Nanobody mutations against kinetoplastid ribosomal protein S12

A glutamate on a beta strand was the landmark of this site, with all three CDRs of the starting nanobody reaching toward it. The target was the 40S ribosomal protein S12 from Kinetoplastea, and the binder was a 117-residue VHH. All structures and binding effects described here were computed, and none was measured.

Target sequence: MAEETPVVVAPVVVVDETPENVQDALRIVLRKSLEVNGLIRGLSEVARSLDRRVAHLCVLAEDCDDPSYKKLITALCKQNNIDLVEVPEKAILAQWAGLQKFDAAGNAKKTFKCSSVAIRDFGERTKALDLLLQNLQ

Starting nanobody: EVQLVESGGGLVQPGGSLRLSCVGSGRSFSSYNMGWYRQAPGQEPEFLARINNRNLAFYADSVKGRFTISRDLAKSTVYLQMDYLKPEDTAVYYCNARDRLTGEEAWGQGTQVTVSS

The two are predicted to dock like this:
């Protein structure tokens, strides 16, 4: 019964998803952070959150077009002991960060660019978060 | 400047396995994120897998569960283990290095993988 949510009168039992791999773990972690408004988006906002040590994790796209920004984010994470996770593409990061709009058929209608995000609140502790943090060490 | 050399390609029957290797020279491996791509004749290059300098691996949906990327920093080598190969996997496979700070890329010359009975 671990994978099913039973019907209960008072508490709602939420099934903790088992990630298929580290990529899936990161996707789930970002979604959980977004659900509690814990995800910082925007180039300047991310940099400030790292500088002020508000963020616990930063995610940066490898294909970011701005080398100066990549250097800044990398340096801020190192300076403040914030874990930095790199993902291959801005488009994937934008999708996972909730910057993609969909039409009625479920097809992507518009995806905004997203070079980085920072997490100030992970939300729930999940199997996905545990897997991600283990691989960052 | 980094130079990349792929090896391990060849002819294999459907359902078989191959392990590709990519050796880098003239560089600090920790400065780069590494990846594997493939290209069939007349098609655009297809992303397969990337591994960053912290060993986080990312896969395209088309190969997830069948391909595994890994690396050995001491040997400046990245690997692609390919299992359950299909005729659709036939392509030239390329190793890629992307500088983490500048975004500059280097590509290997490619290794042919042919999946045919």
């Amino acid at each position: 019964m671990a994978e099913e949510t039973p019907v209960v009168v008072a508490p709602v039992v939420v099934v903790d998803e088992t990630p298929e791999n580290v990529q899936d773990a990161l996707r789930i972690v970002l979604r959980k952070s977004l659900e509690v408004n814990g995800l910082i988006r925007g180039l300047s906002e991310v940099a400030r959150s790292l500088d002020r040590r508000v963020a616990h994790l930063c995610v940066l796209a490898e294909d970011c077009d701005d080398p100066s920004y990549k250097k800044l984010i990398t340096a801020l994470c190192k300076q403040n002991n914030i874990d930095l996770v790199e993902v291959p593409e801005k488009a994937i990061l934008a999708q996972w960060a909730g910057l993609q709009k969909f039409d009625a058929a479920g097809n992507a209608k518009k995806t905004f660019k997203c070079s980085s995000v920072a997490i100030r609140d992970f939300g729930e502790r999940t199997k996905a978060l545990d897997l991600l943090l283990q691989n960052l060490q | 400047e980094v130079q990349l050399v792929e090896s391990g390609g060849g002819l294999v029957q459907p359902g078989g396995s191959l392990r590709l290797s990519c050796v880098g020279s003239g560089r600090s491996f920790s400065s780069y994120n590494m990846g594997w791509y493939r290209q069939a004749p007349g098609q655009e290059p297809e992303f397969l897998a990337r591994i960053n300098n912290r060993n986080l691996a990312f896969y395209a949906d088309s190969v997830k569960g069948r391909f595994t990327i890994s690396r050995d920093l001491a040997k400046s080598t990245v690997y692609l283990q390919m299992d359950y190969l299909k005729p659709e996997d036939t392509a030239v496979y390329y190793c890629n290095a992307r500088d983490r700070l500048t975004g500059e890329e280097a590509w290997g010359q490619g290794t042919q993988v042919t999946v045919s009975s």

Numbering runs sequentially along each chain and follows no antibody scheme. The landmark glutamate, the target's Glu86, took hydrogen bonds from the binder's Asn33 and Asn52 and a salt bridge from its Arg100. The binder's Arg50 and Arg98 paired with a second target acid, Glu62, while Leu56, Phe58 and Leu101 supplied nonpolar packing. Each round mutated the best design so far, initially this starting sequence, and was compared with it.

Round 1. Leu101Asp lowered predicted affinity. In CDR3, the leucine had packed against the target's helical Lys71 and Thr74, which the aspartate only grazed. An acid beside a lysine can look attractive, but no salt bridge formed. The binder's Arg98 and Arg100 also lost their salt bridges to Glu62 and Glu86, and Arg98 came close to the like-charged target Lys70. These costs apparently outweighed new packing between the binder's Phe47 and the target's Pro88, and Leu101 stayed.

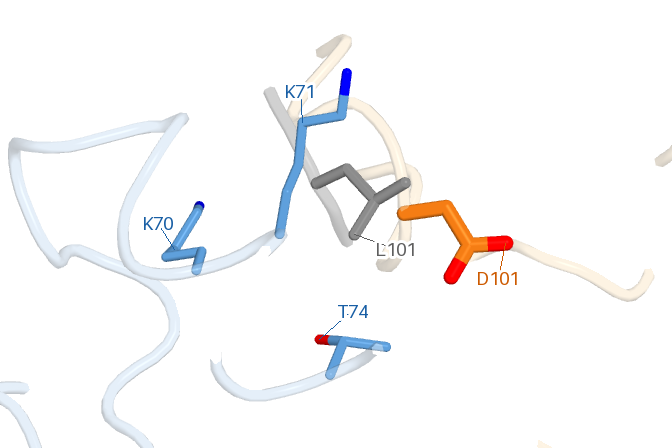
Leu101Asp beside target Lys70, Lys71 and Thr74, with the old side chain gray, the new one orange and target residues blue. These views use one predicted model apiece and draw its polar contacts as dashes; the text follows the consensus of the predictions, so the two can differ.

Round 2. Leu56Ile gave a far lower predicted affinity and was dropped. This CDR2 leucine had rested on the target's Val22 and Asn135, but the variant could not be placed reliably on the target. Isoleucine is similarly hydrophobic and branches closer to the backbone, which may have been awkward in this version of the loop.

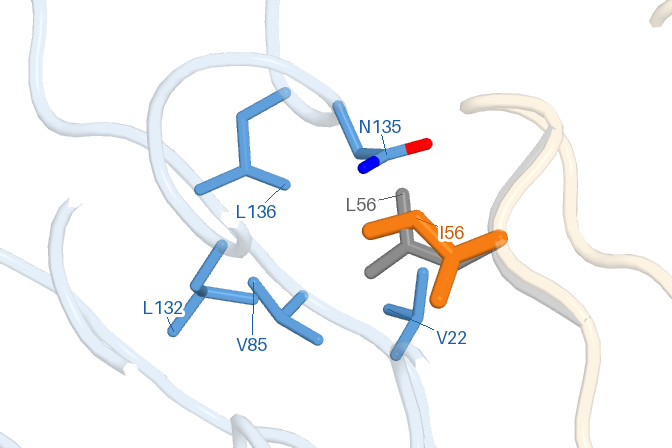
Leu56Ile overlaid on the earlier pose, near target Val22, Asn135 and Leu136.

Round 3. With Asn53His, predicted affinity fell sharply, so the asparagine stayed. It had only brushed the target's Glu86 from CDR2, and the histidine variant had no dependable binding orientation. A bulkier ring might have fitted poorly beside the target strand, though so light a contact offered little evidence.

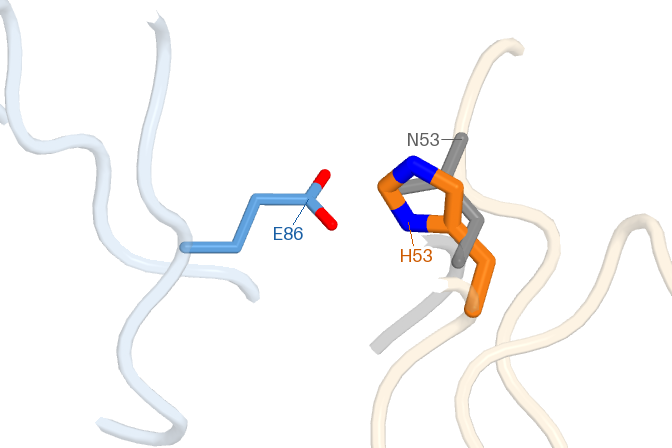
Asn53His next to target Glu86.

Round 4. Asp99Thr came out much lower in predicted affinity and was set aside. The CDR3 aspartate had made just a glancing contact with the target's Lys70. Removing its charge left the complex without a well-defined arrangement, an effect that this small contact did not explain.

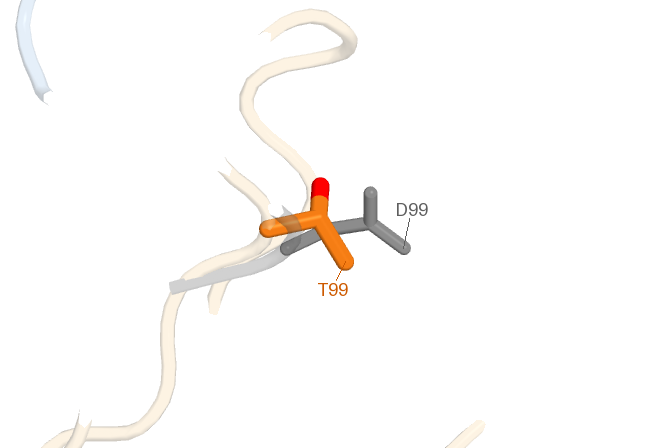
Asp99Thr overlaid on the earlier pose, with no target residue close enough to draw.

Round 5. Arg54Lys left predicted affinity about the same. The CDR2 arginine had formed a salt bridge with the target's Asp83, packed on Leu136 and hydrogen-bonded to that residue's backbone. Lysine kept the positive charge but merely skimmed Leu84, Asn135 and Leu136. Those arginine contacts therefore seemed to contribute less than their appearance suggested. With nothing gained, Arg54 was retained.

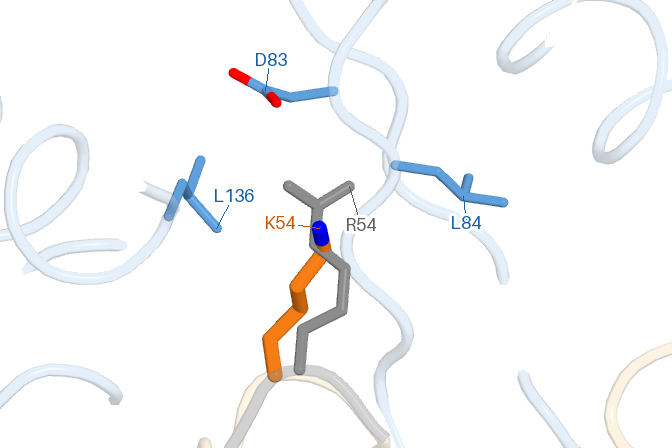
Arg54Lys with target Asp83, Leu84 and Leu136.

Round 6. Arg100Leu caused a large drop in predicted affinity and was rejected. From CDR3, the arginine had packed on the target's Glu86 and formed a salt bridge with it, alongside a backbone hydrogen bond to Lys70. Leucine offers a hydrocarbon surface but no partner for a carboxylate, which plausibly explained why the variant found no convincing fit.

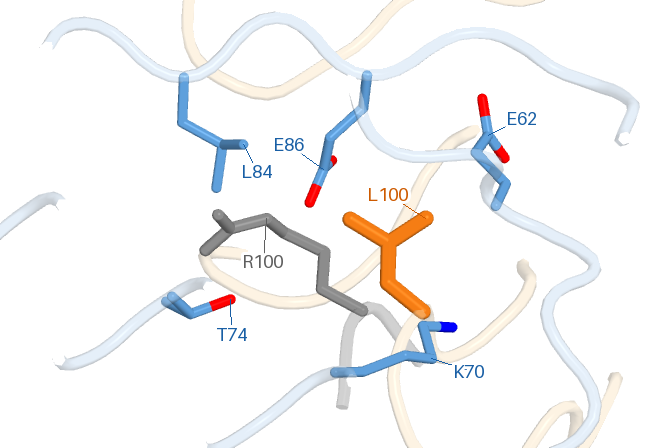
Arg100Leu overlaid on the earlier pose, among target Glu62, Lys70, Thr74, Leu84 and Glu86.

Round 7. Predicted affinity was far lower with Gly103Leu, and the glycine was kept. This CDR3 position had been in faint contact with the target's Lys70, and the leucine variant's placement was uncertain. Glycine takes little room and permits unusual backbone angles, so a large side chain could have crowded the target or distorted the loop.

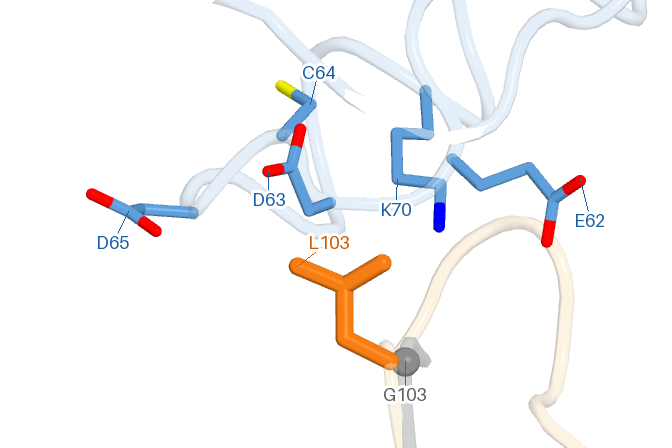
Gly103Leu overlaid on the earlier pose, near target Glu62, Asp63, Asp65 and Lys70.

Round 8. Ala57Pro raised predicted affinity, and the variant became the best design so far. Alanine and proline alike made only marginal contact with the target's Gln23, so the differences lay elsewhere in CDR2. The binder's Asn52 now packed on Glu86, and its Asn53 hydrogen-bonded to the backbone of Leu84 and Glu86. Proline restricts the main chain, and it may have held the loop in a shape suited to the target strand.

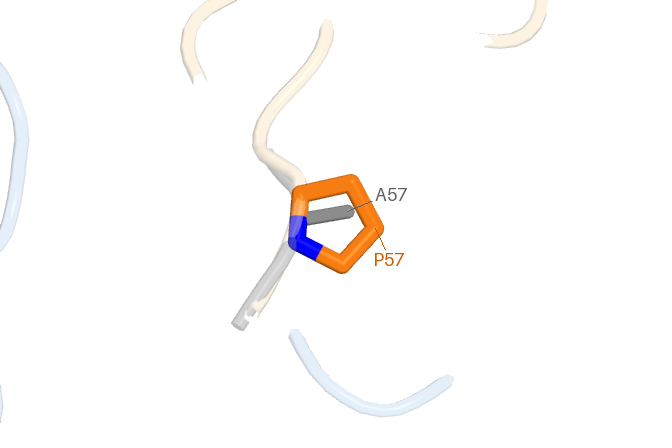
Ala57Pro, with no target residue near enough to be shown.

Round 9. Asn55Gly, made on the Pro57 design, scored far lower in predicted affinity and was discarded. The CDR2 asparagine had no persistent contact with the target, yet the glycine variant lacked a credible docked position. The contacts gave no explanation, although extra flexibility in the loop was one possibility.

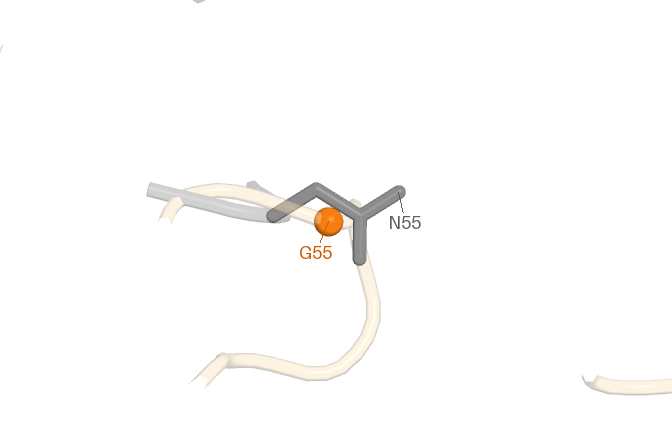
Asn55Gly, with no target residue within drawing distance.

Round 10. Arg100Leu, now combined with Pro57, again left predicted affinity far lower. Before the mutation, the arginine still had its packing and salt bridge with the target's Glu86 and its backbone hydrogen bond to Lys70. Afterward, no trustworthy complex emerged. The same result on both backgrounds strengthened the inference that Glu86 needed a positive partner here, and Arg100 stayed.

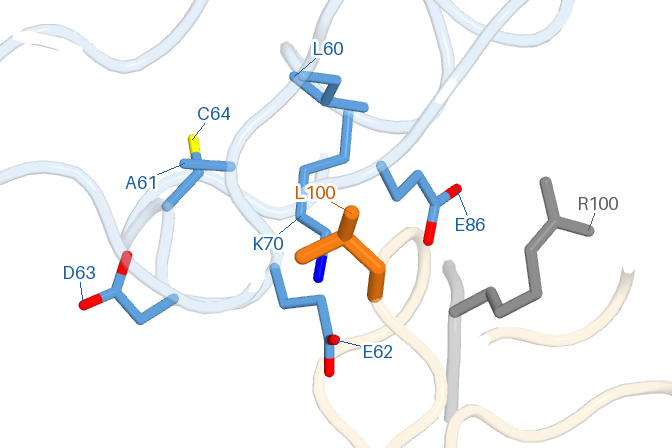
Arg100Leu overlaid on the earlier pose, with target residues including Glu62, Lys70 and Glu86.

Round 11. Arg98Gln reduced predicted affinity greatly and was not carried forward. In the Pro57 design, this CDR3 arginine lay against the target's Glu62, and the glutamine variant did not settle into a clear orientation. Glutamine is polar but shorter and neutral. Both reach and positive charge probably mattered beside the acidic loop carrying Glu62 and Asp63.

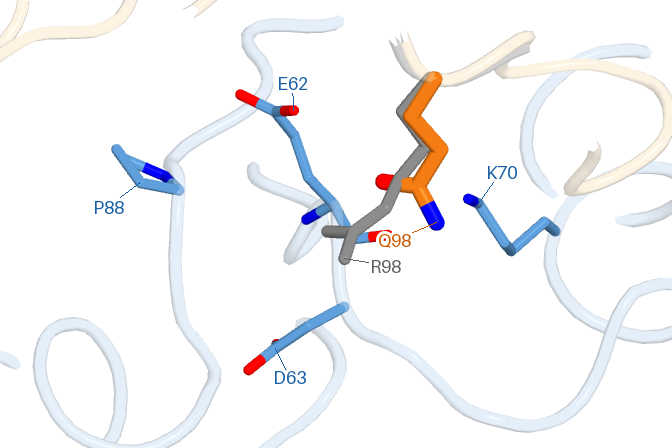
Arg98Gln overlaid on the earlier pose, near target Glu62, Asp63, Lys70 and Pro88.

Round 12. Asn53Thr/Leu101Ala gave higher predicted affinity and became the best design so far, despite giving up contacts at both positions. Thr53 lacked the asparagine's hydrogen bonds to the target's Leu84 and Glu86 backbone, and Ala101 only grazed Lys71 where leucine had packed on Lys71 and Thr74. The whole nanobody shifted, taking its Asn52 away from Glu86 and ending Asn33's packing on Glu62. In exchange, framework Phe47 packed on the target's Glu89 and Ile92, and Arg50 hydrogen-bonded to the Glu86 backbone. Smaller side chains may have allowed this new seating, but neither mutation could be credited separately.

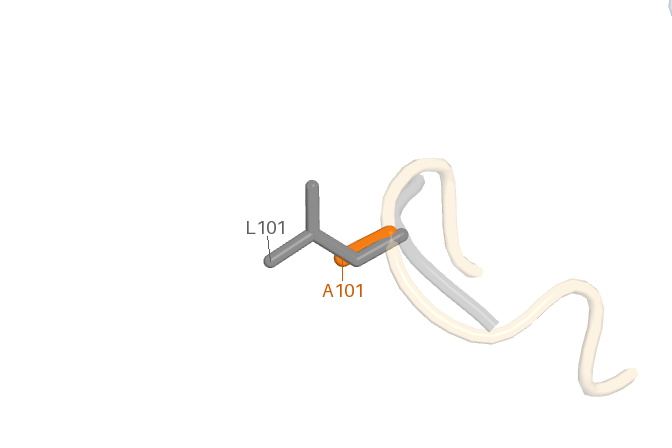
Leu101Ala, with the old binder overlaid on the new pose and no target residue close enough to draw.

Round 13. Asp99Thr, tried on this shifted design, produced a higher predicted affinity and was adopted. Neither residue at position 99 kept steady contact with the target. However, framework Tyr37 gained packing on the target's Glu89, and the neighboring Arg100 gained packing on Leu84, suggesting an indirect effect through CDR3. The same mutation had been very costly in round 4, so its effect evidently depended on the surrounding sequence and perhaps on the pose.

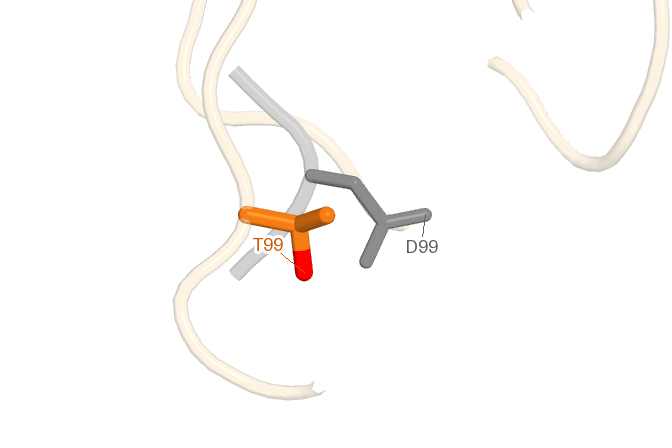
Asp99Thr, with no target residue lying close enough to appear.

Round 14. Asn52Thr/Thr102Ser sent predicted affinity far lower, and both mutations were dropped. By then Asn52 in CDR2 had no lasting target contact, while Thr102 in CDR3 only brushed the target's Pro67 and Lys71. Even so, the double mutant had no reliable placement. The contacts did not account for this, and either mutation or both could have been responsible.

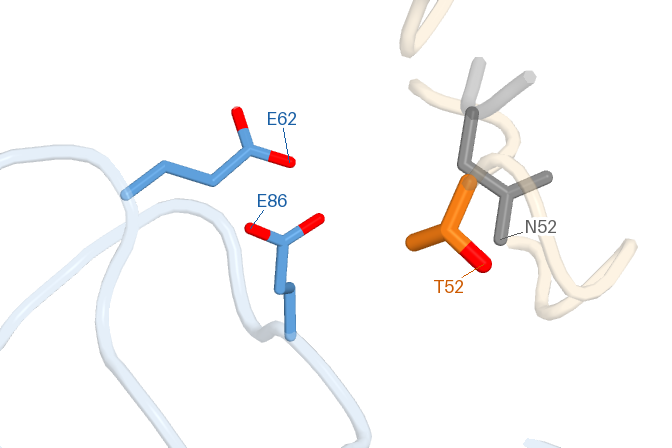
Asn52Thr near target Glu62 and Glu86.

Round 15. Leu56Ile/Ala101Asp made no appreciable difference to predicted affinity, so the best design so far stood. Ile56 kept the leucine's packing on the target's Val22 and added Asn135, while Asp101 lightly touched Lys71 and Thr74, much as alanine had touched Lys71. Isoleucine at 56 and aspartate at 101 had each done harm on the starting design. The newer background may have been more tolerant, or their effects may have offset each other.

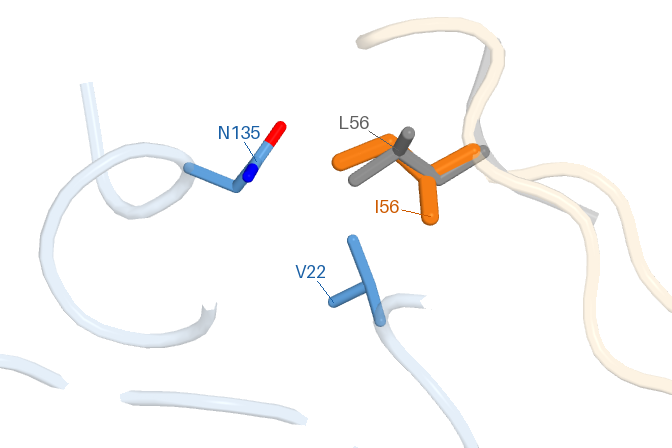
Leu56Ile against target Val22 and Asn135.

Round 16. For Phe58Tyr/Ala101Ser, predicted affinity was much lower, and the pair was rejected. Phe58 in CDR2 had packed against the target's Gln23, Val87, Pro88, Ile92 and Trp96. Tyrosine gained a hydrogen bond to the Glu86 backbone but kept its packing only on Gln23 and Pro88, while Ser101 made no steady contact. The binder also lost Tyr37's packing and hydrogen bond with Glu89, and Arg50's bond to the Glu86 backbone. A hydroxyl in a largely hydrophobic patch was a likely cause, although the serine's share was not isolated.

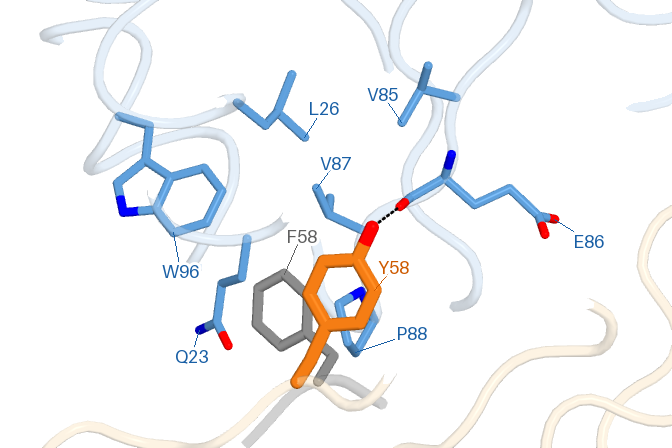
Phe58Tyr among target residues including Gln23, Glu86, Val87, Pro88 and Trp96.

Round 17. Arg50Lys lowered predicted affinity drastically, so the arginine remained. From CDR2 it had packed on the target's Glu62 and Pro88, formed a salt bridge with Glu62 and hydrogen-bonded to the Glu86 backbone. The lysine variant could not be positioned with confidence. Charge alone was apparently insufficient, probably because arginine's broad guanidinium group can serve several partners at once.

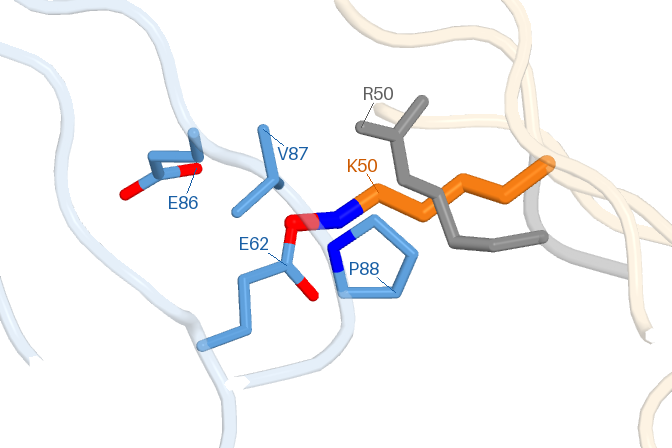
Arg50Lys with target Glu62, Glu86, Val87 and Pro88.

The best design overall was the one from round 13, carrying Asn53Thr/Ala57Pro/Asp99Thr/Leu101Ala. Its predicted affinity was far higher than that of the starting nanobody, and its interface was modelled with confidence.

Final nanobody: EVQLVESGGGLVQPGGSLRLSCVGSGRSFSSYNMGWYRQAPGQEPEFLARINTRNLPFYADSVKGRFTISRDLAKSTVYLQMDYLKPEDTAVYYCNARTRATGEEAWGQGTQVTVSS

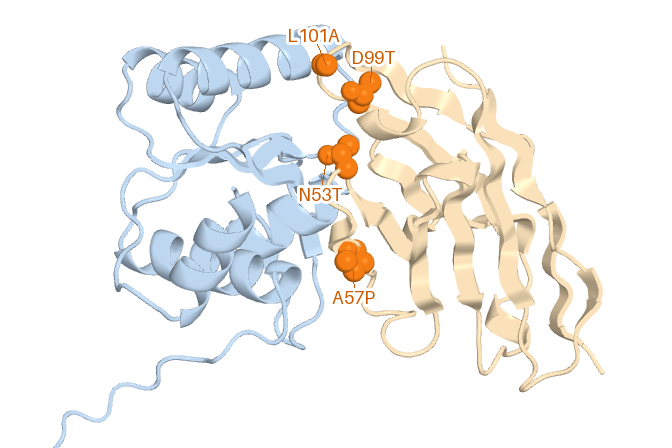
The whole final complex, with the target pale blue, the binder pale orange and the side chains that differ from the start as orange spheres.

The predictions favored a binder that met the target's acids with arginines: Arg50 bridging Glu62 and the Glu86 backbone, Arg98 against Glu62 and Asp63, and Arg100 paired with Glu86 while packing on Thr74 and Leu84. Asn33 added hydrogen bonds to both glutamates. Next to this charged region, the target's Val87, Pro88, Ile92 and Trp96 appeared to want a nonpolar aromatic ring, supplied by Phe58, with the binder's Leu56 covering Val22. The framework took part too, with Phe47 on Pro88, Glu89 and Ile92, Tyr37 on Glu89 and Lys64 paired with Glu20, though these positions were never mutated.

Away from those anchors, the predictions favored proline at binder position 57, the threonine and alanine pair at 53 and 101, and, with those in place, threonine at 99. All appeared to act through loop shape or seating more than direct contact. The changes to avoid were replacing Arg50, Arg98 or Arg100, even with lysine in the case of Arg50, adding bulk at 53 or 103, putting glycine at 55 and, less certainly, adding a hydroxyl to Phe58.